Designing a nanobody against an OmpR/PhoB-type domain

The nanobody covers a largely nonpolar surface on an OmpR/PhoB-type domain-containing protein from Gammaproteobacteria, where one face of a helix lies beside loops and short strands. Every structure here is computed, and every effect on binding comes from a model's assessment of the predicted interface, with nothing measured.

Target: MVGGARLPLSPTESKVLQLIIDAGEAPISRASLEEKLYGANTCKSNTVEVTICRLRQKLGQHGYRINATRNRGYTISQDGAA

Starting nanobody: QVQLVETGGGLVQAGGSLRLSCATSGFTSDPVETGWYRQAPGKERELVASILLGIGINYADSVKGRFTISRDNAKNTISLEMNSLKPDDTAVYYCNIRPSFRTRAYNWGQGTQVTVSS

Modelled complex:
């Protein structure tokens, strides 16, 4: 199998997921995600929120959750992890 | 403790191909990330390719369509197949593993030099 992926992610989904994983236990804010995806000159966009929604759907099938905290941002966790 | 050994680097002409391998040991669970990074002289280390949560793959824009990452769990090996190499791909290539969400620390190998001549 080329690449090893079992559930294809879009390029934007893959980049957002990478950024959340890179942040580790620390939340990454929506603003930071927007900056890293589109730079400081972003127009109005709900692309981060749409991407998070799509990631939640795909990751939930594999036991992962993206958690959101209103004033802090996004983290990722695994259901049932020891 | 996690140990990573990269092999497969070398000198190749532009347009050529190389396959890098990373032998991994000392971890006992599926890592949240396995991947390859590279660092050219005078530049910061950059992501080349990663396997995320065993289900997603992320590639740097500069390598999409030319490089392929894969993992062989039976052999504990992470591979990077590099095709259509360009001089701009010249760098030291490092594999890495991130074992869990609870740390930002990455485990790095020693690196393997890839040099692409024109």
């Amino acid at each position: 199998m080329v690449g090893g992926a079992r559930l294809p992610l879009s390029p934007t989904e893959s980049k957002v997921l990478q950024l959340i994983i890179d942040a580790g236990e620390a939340p990454i804010s929506r603003a930071s995600l927007e900056e890293k995806l589109y730079g400081a000159n972003t127009c109005k966009s709900n692309t981060v929120e749409v991407t998070i929604c799509r990631l939640r759907q795909k990751l939930g099938q594999h036991g992962y959750r993206i958690n959101a905290t209103r004033n802090r941002g996004y983290t990722i966790s695994q259901d049932g992890a020891a | 403790q996690v140990q990573l050994v990269e092999t497969g680097g070398g000198l190749v002409q532009a347009g050529g191909s190389l396959r890098l391998s990373c032998a991994t040991s000392g971890f006992t669970s599926d890592p949240v990330e396995t991947g390859w990074y590279r660092q050219a002289p005078g530049k910061e280390r950059e992501l080349v390719a990663s396997i995320l949560l065993g289900i997603g793959i992320n590639y740097a824009d500069s390598v999409k369509g030319r490089f392929t990452i894969s993992r062989d769990n039976a052999k504990n090996t992470i591979s990077l197949e590099m095709n259509s190499l360009k001089p701009d791909d010249t760098a030291v290539y490092y594999c890495n593993i991130r074992p869990s969400f609870r740390t930002r620390a990455y485990n790095w190998g020693q690196g393997t030099q890839v040099t692409v001549s024109s």

Residues are numbered sequentially along each chain, without an antibody numbering scheme. Substitutions are always in the binder, and each design is made from and compared with the parent, the best design so far.

1. What does G56V do in CDR2, where the glycine only grazes target L9? Result: Predicted affinity is higher, and this design becomes the parent. The valine packs against target L7, L9 and L17, probably filling a nonpolar space that glycine leaves empty. Binder L53 also gains packing with target I76 and a backbone hydrogen bond to Y64.

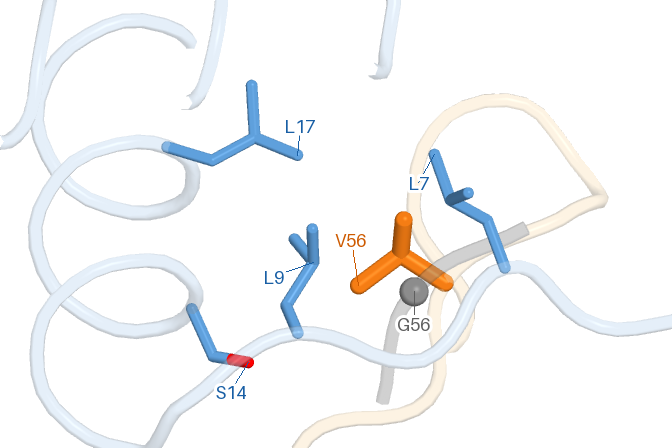
G56V beside target L7, L9, S14 and L17, with the old side chain gray, the new one orange and target residues blue. These views use one predicted model apiece and draw its polar contacts as dashes; the text follows the consensus of the predictions, so the two can differ.

2. How does L53N fare? This CDR2 leucine rests against target L17, I21, Y64 and I76. Result: The predicted effect is strongly negative, and the model cannot place the binder with confidence. A small polar amide is probably a poor partner for this hydrophobic cluster.

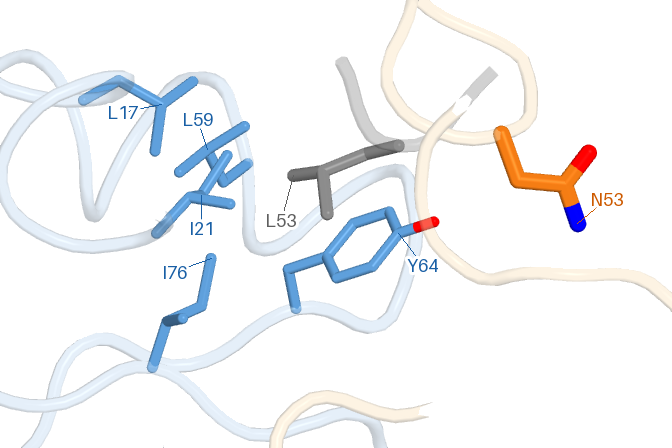
L53N with target L17, I21, L59, Y64 and I76.

3. What about L53M, which offers the same cluster an unbranched nonpolar side chain? Result: Predicted affinity is much lower, again without a reliable pose. Hydrophobicity alone seems insufficient, so leucine's branched shape may matter.

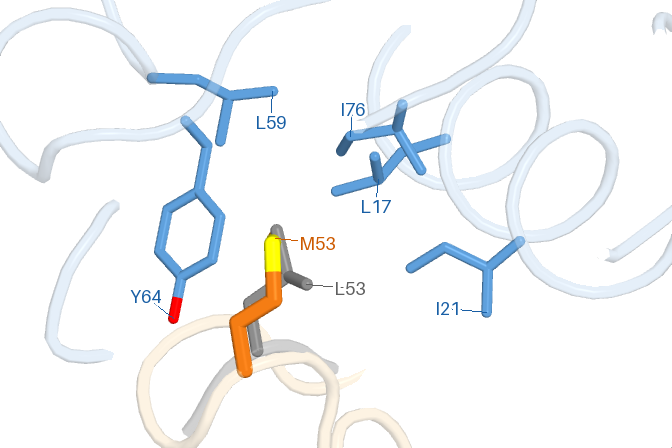
L53M with target L17, I21, L59, Y64 and I76.

4. What follows from V56I, which adds a carbon to the valine touching target L7, L9 and L17? Result: It is expected to hurt. Isoleucine keeps L7 and L9 but loses L17, while binder S50 and N58 lose their hydrogen bonds to target Q18. The extra bulk may push CDR2 out of position.

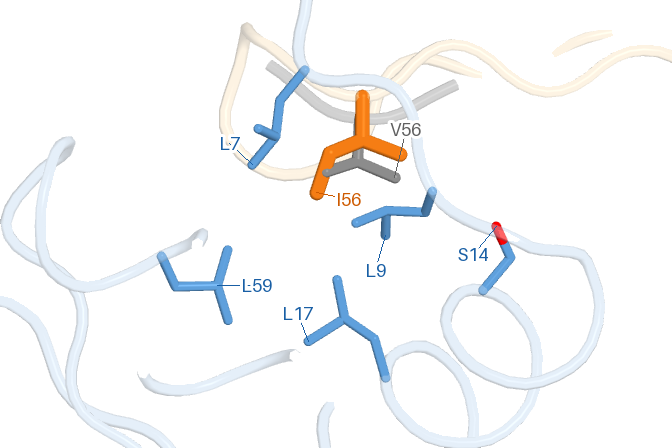
V56I with target L7, L9, S14, L17 and L59.

5. How does L52G+L53H+Y106L compare? In CDR2, L52 packs against target L17, Q18 and I21 and L53 occupies its hydrophobic cluster, while Y106 in CDR3 hydrogen-bonds to target D22. Result: Predicted affinity is lower. The binder shifts, with G52 just brushing target Y64 and L106 making no lasting contact. H53 packs against target Y64 and hydrogen-bonds to Q78 and, through backbone, to H62 and Y64. These bonds apparently do not repay the lost helix contacts, though no single substitution can be blamed.

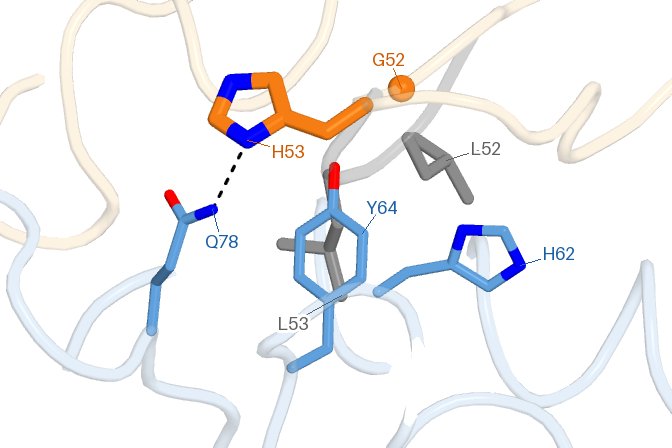
L53H and L52G with target H62, Y64 and Q78, the old binder overlaid on the new pose.

6. What happens with L53Q, which brings a longer amide to the leucine's place among target L17, I21, Y64 and I76? Result: It is expected to hurt badly, and no dependable pose emerges. As with asparagine, burying polar atoms here is probably costly.

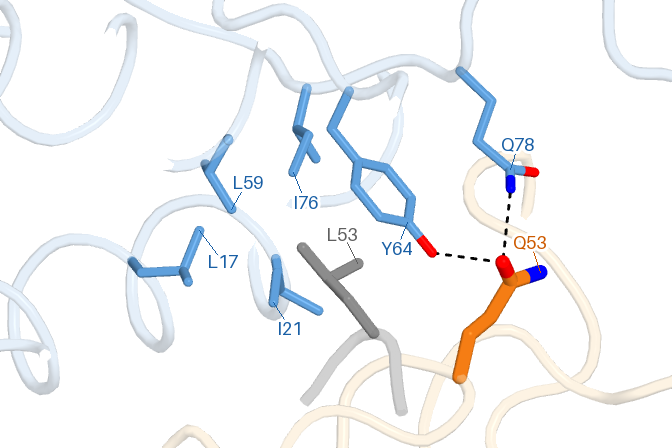
L53Q with target L17, I21, L59, Y64, I76 and Q78.

7. What is the effect of L52Y, at the leucine lying against target L17, Q18 and I21? Result: Predicted affinity is far lower, and the binder's placement becomes uncertain. The aromatic ring may be too large to fit against the helix.

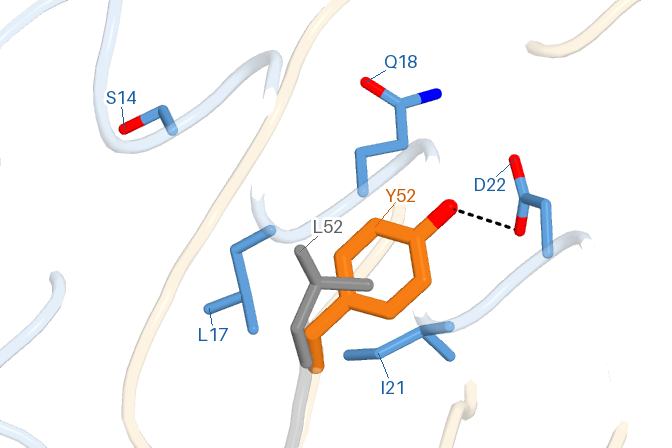
L52Y with target S14, L17, Q18, I21 and D22.

8. How does V32F+I55Q+I57Q fare? V32 in CDR1 touches target I21. In CDR2, I55 packs against target L7, H62 and Y64 and pairs backbones with L7, while I57 touches target R6. Result: The predicted effect is negative. F32 contacts target I21, Y64 and I76, but Q55 keeps only packing and a hydrogen bond with L7, and Q57 scarcely reaches S14. Binder L53 loses target I76 and V56 loses L17, so weaker CDR2 packing may outweigh the new aromatic contacts.

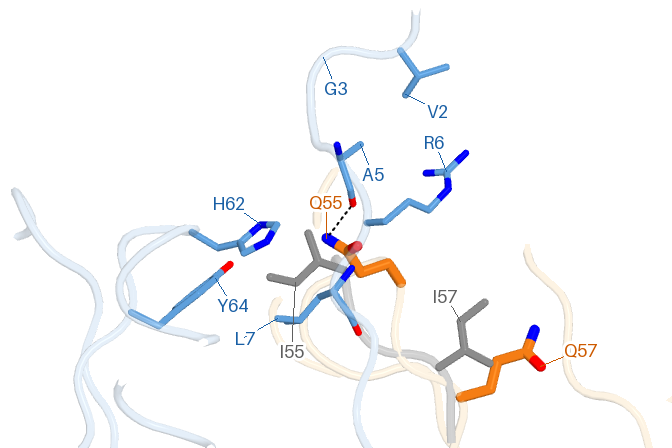
I55Q and I57Q with target V2, G3, A5, R6, L7, H62 and Y64.

9. What does L53K+I55R+R104N do? L53 sits in the hydrophobic cluster, I55 lies along target L7, and R104 in CDR3 grazes target G24 and E25. Result: Predicted affinity is much lower, with no trustworthy pose. Positive charges at two nonpolar contacts are a plausible cause, though the substitutions are not separated.

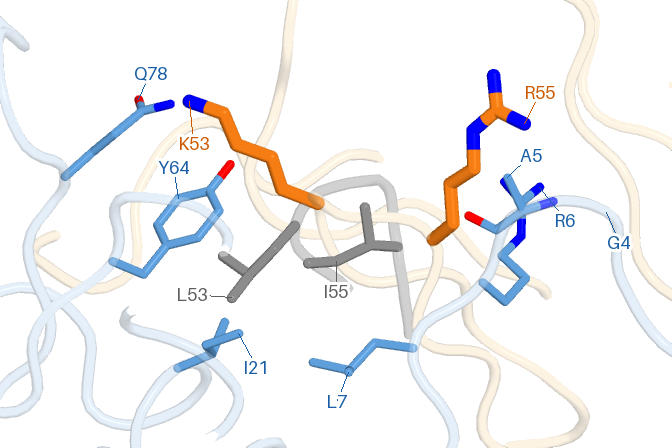
L53K and I55R with target G4, A5, R6, L7, I21, Y64 and Q78, the variant overlaid on the parent's pose.

10. What comes of I55N+Y59R+F101N? I55 touches target L7, H62 and Y64, Y59 in CDR2 has no stable contact, and F101 in CDR3 packs against target Y64, I76 and S77. Result: The combination is expected to hurt. N55 touches target R6 and L7 and hydrogen-bonds to the A5 backbone, N101 bonds to the backbones of E25 and I76, and R59 makes no steady contact. The new hydrogen bonds seem a poor exchange for nonpolar packing.

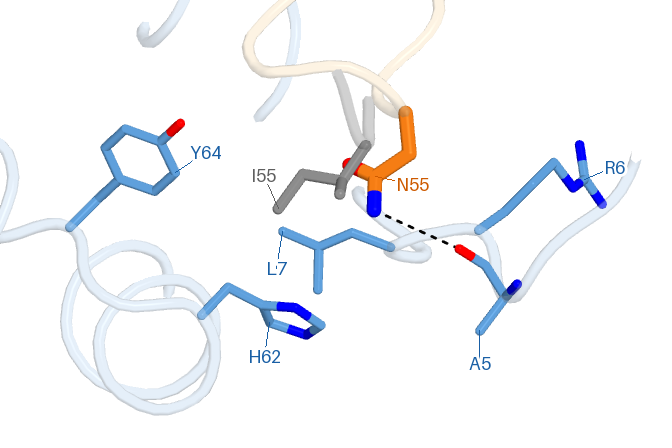
I55N with target A5, R6, L7, H62 and Y64.

11. What does I57L do, moving the branch point of a side chain that touches target R6? Result: The predicted effect is positive, making this the new parent. L57 packs against target A5 and makes a backbone hydrogen bond to S14. Binder L47, N58 and R98 gain contacts with target Q18, S14 and D22 respectively, although L53 loses its bond to Y64. Leucine may let the binder settle better against the helix.

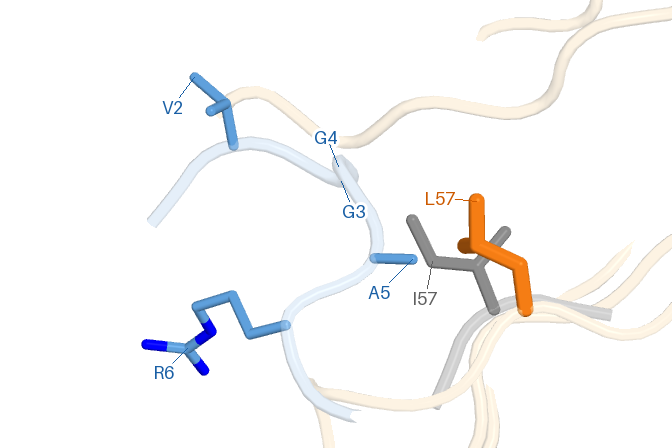
I57L with target V2, G3, G4, A5 and R6.

12. How does I51L+L52I+G54L compare, all within CDR2? I51 has no lasting contact, L52 packs against target L17, Q18 and I21, and G54 skims target R6. Result: Predicted affinity is far lower. I52 retains only L17, and neither new leucine engages the target steadily. Binder L47 and S50 lose target Q18, and L53 loses L17. Altered branching at 52 or the loss of a flexible glycine could distort the loop.

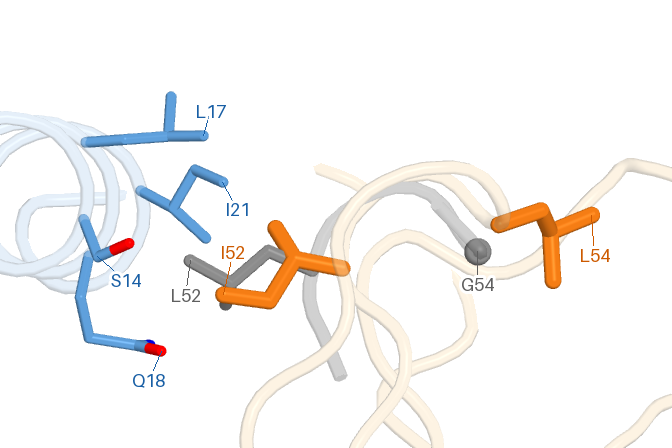
L52I and G54L with target S14, L17, Q18 and I21.

13. What happens with S50Q, at the CDR2 serine that hydrogen-bonds to target Q18? Result: Predicted affinity is lower. The glutamine hardly contacts Q18, and binder L47, V56 and N58 lose packing with target Q18, L17 and S14 respectively. The longer side chain probably crowds a spot that suits serine.

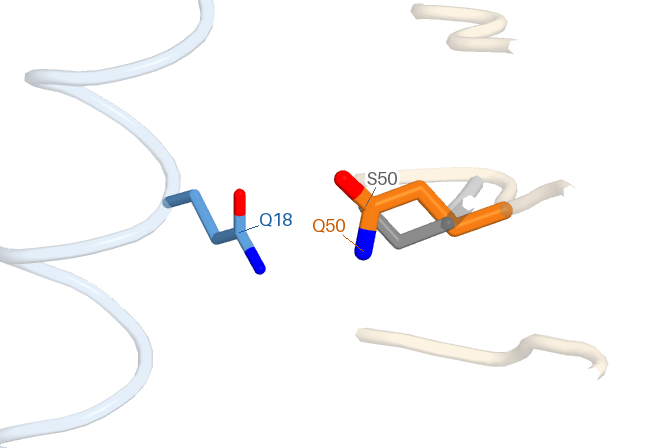
S50Q with target Q18.

14. What is the effect of F101S, at the ring resting on target Y64 and I76? Result: It is expected to hurt. Serine only brushes target G24, E25 and I76, and is probably too small and polar to cover this patch.

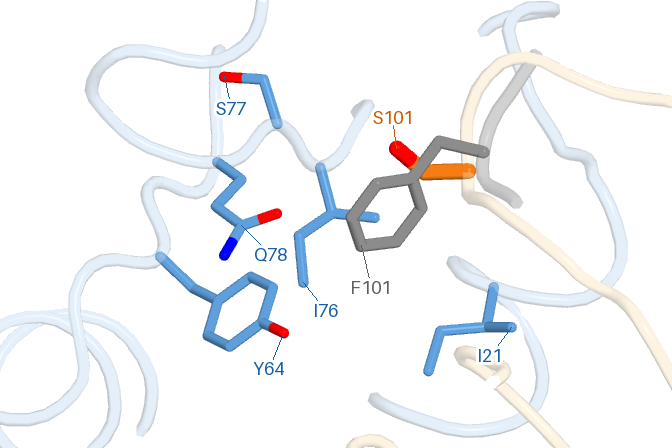
F101S with target I21, Y64, I76, S77 and Q78.

15. How does S50N+I51L+I55R fare? S50 bonds to target Q18, I51 makes no steady contact, and I55 packs against target R6, L7 and H62 while pairing backbones with R6 and L7. Result: The predicted effect is strongly negative, and the model settles on no convincing pose. Crowding at 50 or an arginine near target R6 could each contribute.

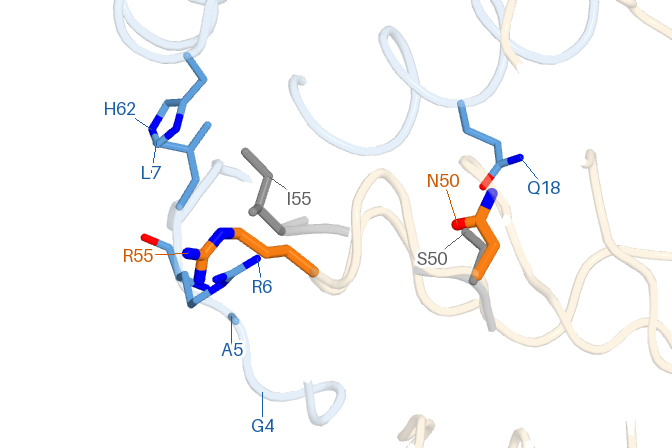
I55R and S50N with target G4, A5, R6, L7, Q18 and H62, the variant overlaid on the parent's pose.

16. What does E33Y do? This CDR1 glutamate hydrogen-bonds to target Q18 and lies near the like charge of D22. Result: Predicted affinity is much lower. Tyrosine keeps the Q18 bond and packs against target I21, but the binder shifts. Despite new contacts elsewhere, binder L52 loses target Q18, and L53 loses L17 and I21. The ring's bulk seems to cost more than removing the repulsion gains.

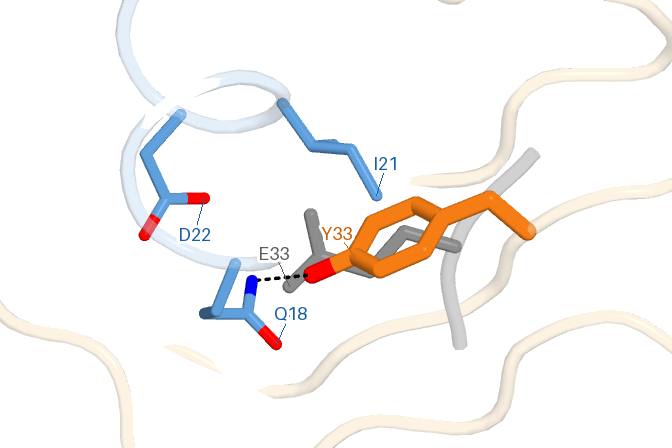
E33Y with target Q18, I21 and D22.

17. What about L53F, which puts a ring where leucine meets target L17, I21 and Y64? Result: It is expected to hurt severely, and no reliable pose is found. Together with methionine, this suggests a site that selects for shape as well as hydrophobicity.

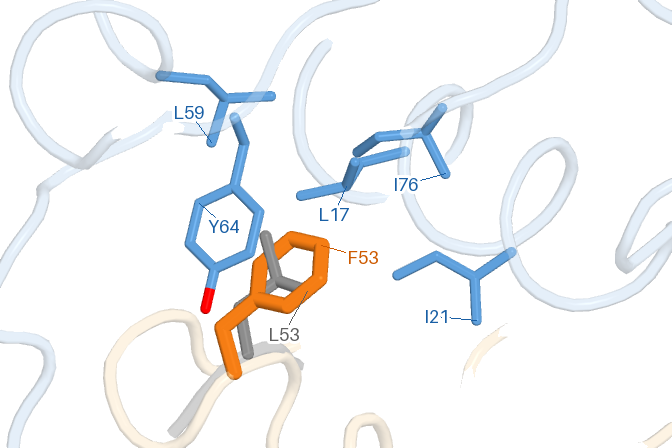
L53F with target L17, I21, L59, Y64 and I76.

18. How does V56I behave with L57 beside it? The valine still touches target L7, L9 and L17. Result: The predicted effect is again negative. Isoleucine misses L17, and binder L47 and S50 lose target Q18. Binder L53 regains its bond to target Y64 and R104 reaches A23, but the space at 56 still appears to fit valine better.

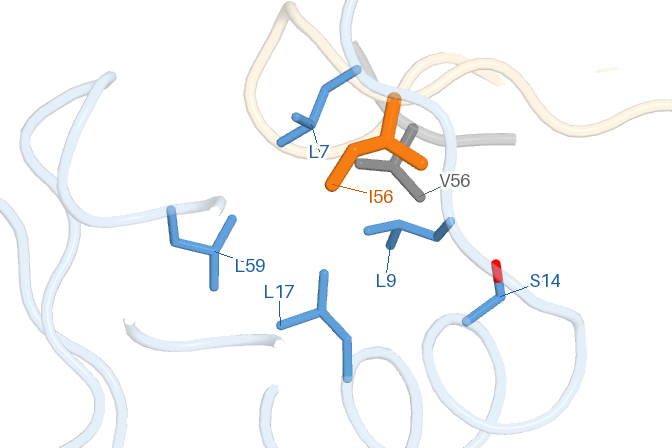
V56I with target L7, L9, S14, L17 and L59.

19. What comes of D30S+T34M in CDR1 joined with T103N in CDR3? None of the old residues touches the target steadily. Result: Predicted affinity is higher, and the set is carried forward. The new residues make no lasting contacts either, so contacts do not explain the gain, and no one substitution can be credited.

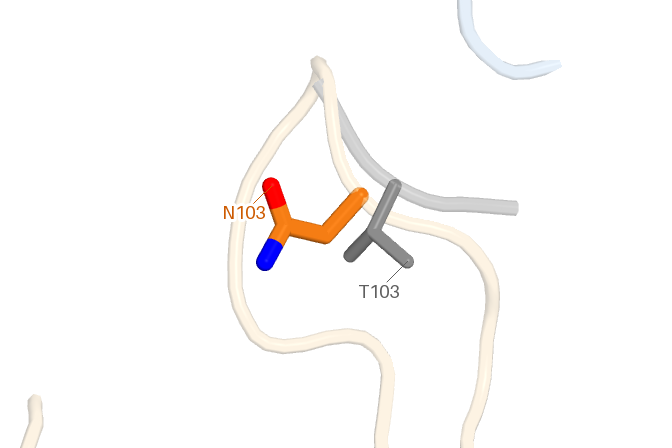
T103N, with no target residue near enough to be drawn.

Design 19 is the best overall. It carries D30S+T34M+G56V+I57L+T103N, with a confidently modelled interface and much higher predicted affinity than the starting nanobody.

Final nanobody: QVQLVETGGGLVQAGGSLRLSCATSGFTSSPVEMGWYRQAPGKERELVASILLGIVLNYADSVKGRFTISRDNAKNTISLEMNSLKPDDTAVYYCNIRPSFRNRAYNWGQGTQVTVSS

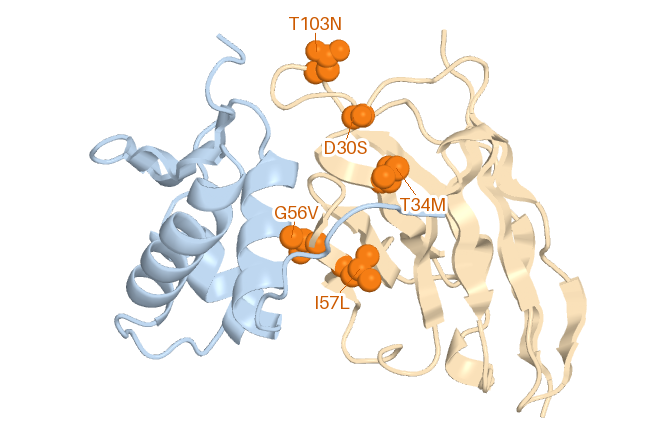
The whole final complex, with the target pale blue, the binder pale orange and side chains that differ from the start as orange spheres.

The predictions favor a closely fitted, nonpolar CDR2. Binder positions 52 and 53 do best as leucines, together covering target L17, I21 and Y64. Valine at 56 fits among target L7, L9 and L17, isoleucine at 55 lies along L7 and H62, and leucine is preferred to isoleucine at 57. In CDR3, phenylalanine at 101 covers target Y64 and I76. Around this core, binder E33, S50 and N58 hydrogen-bond to target Q18, and R98 to the backbones of I21 and D22.

The predictions argue against replacing leucine at 53, even with methionine or phenylalanine, against extra bulk at 33, 50, 52 or 56, and against a small polar residue at 101. Polar or charged residues at 55 also fare poorly, though they appear only in combinations.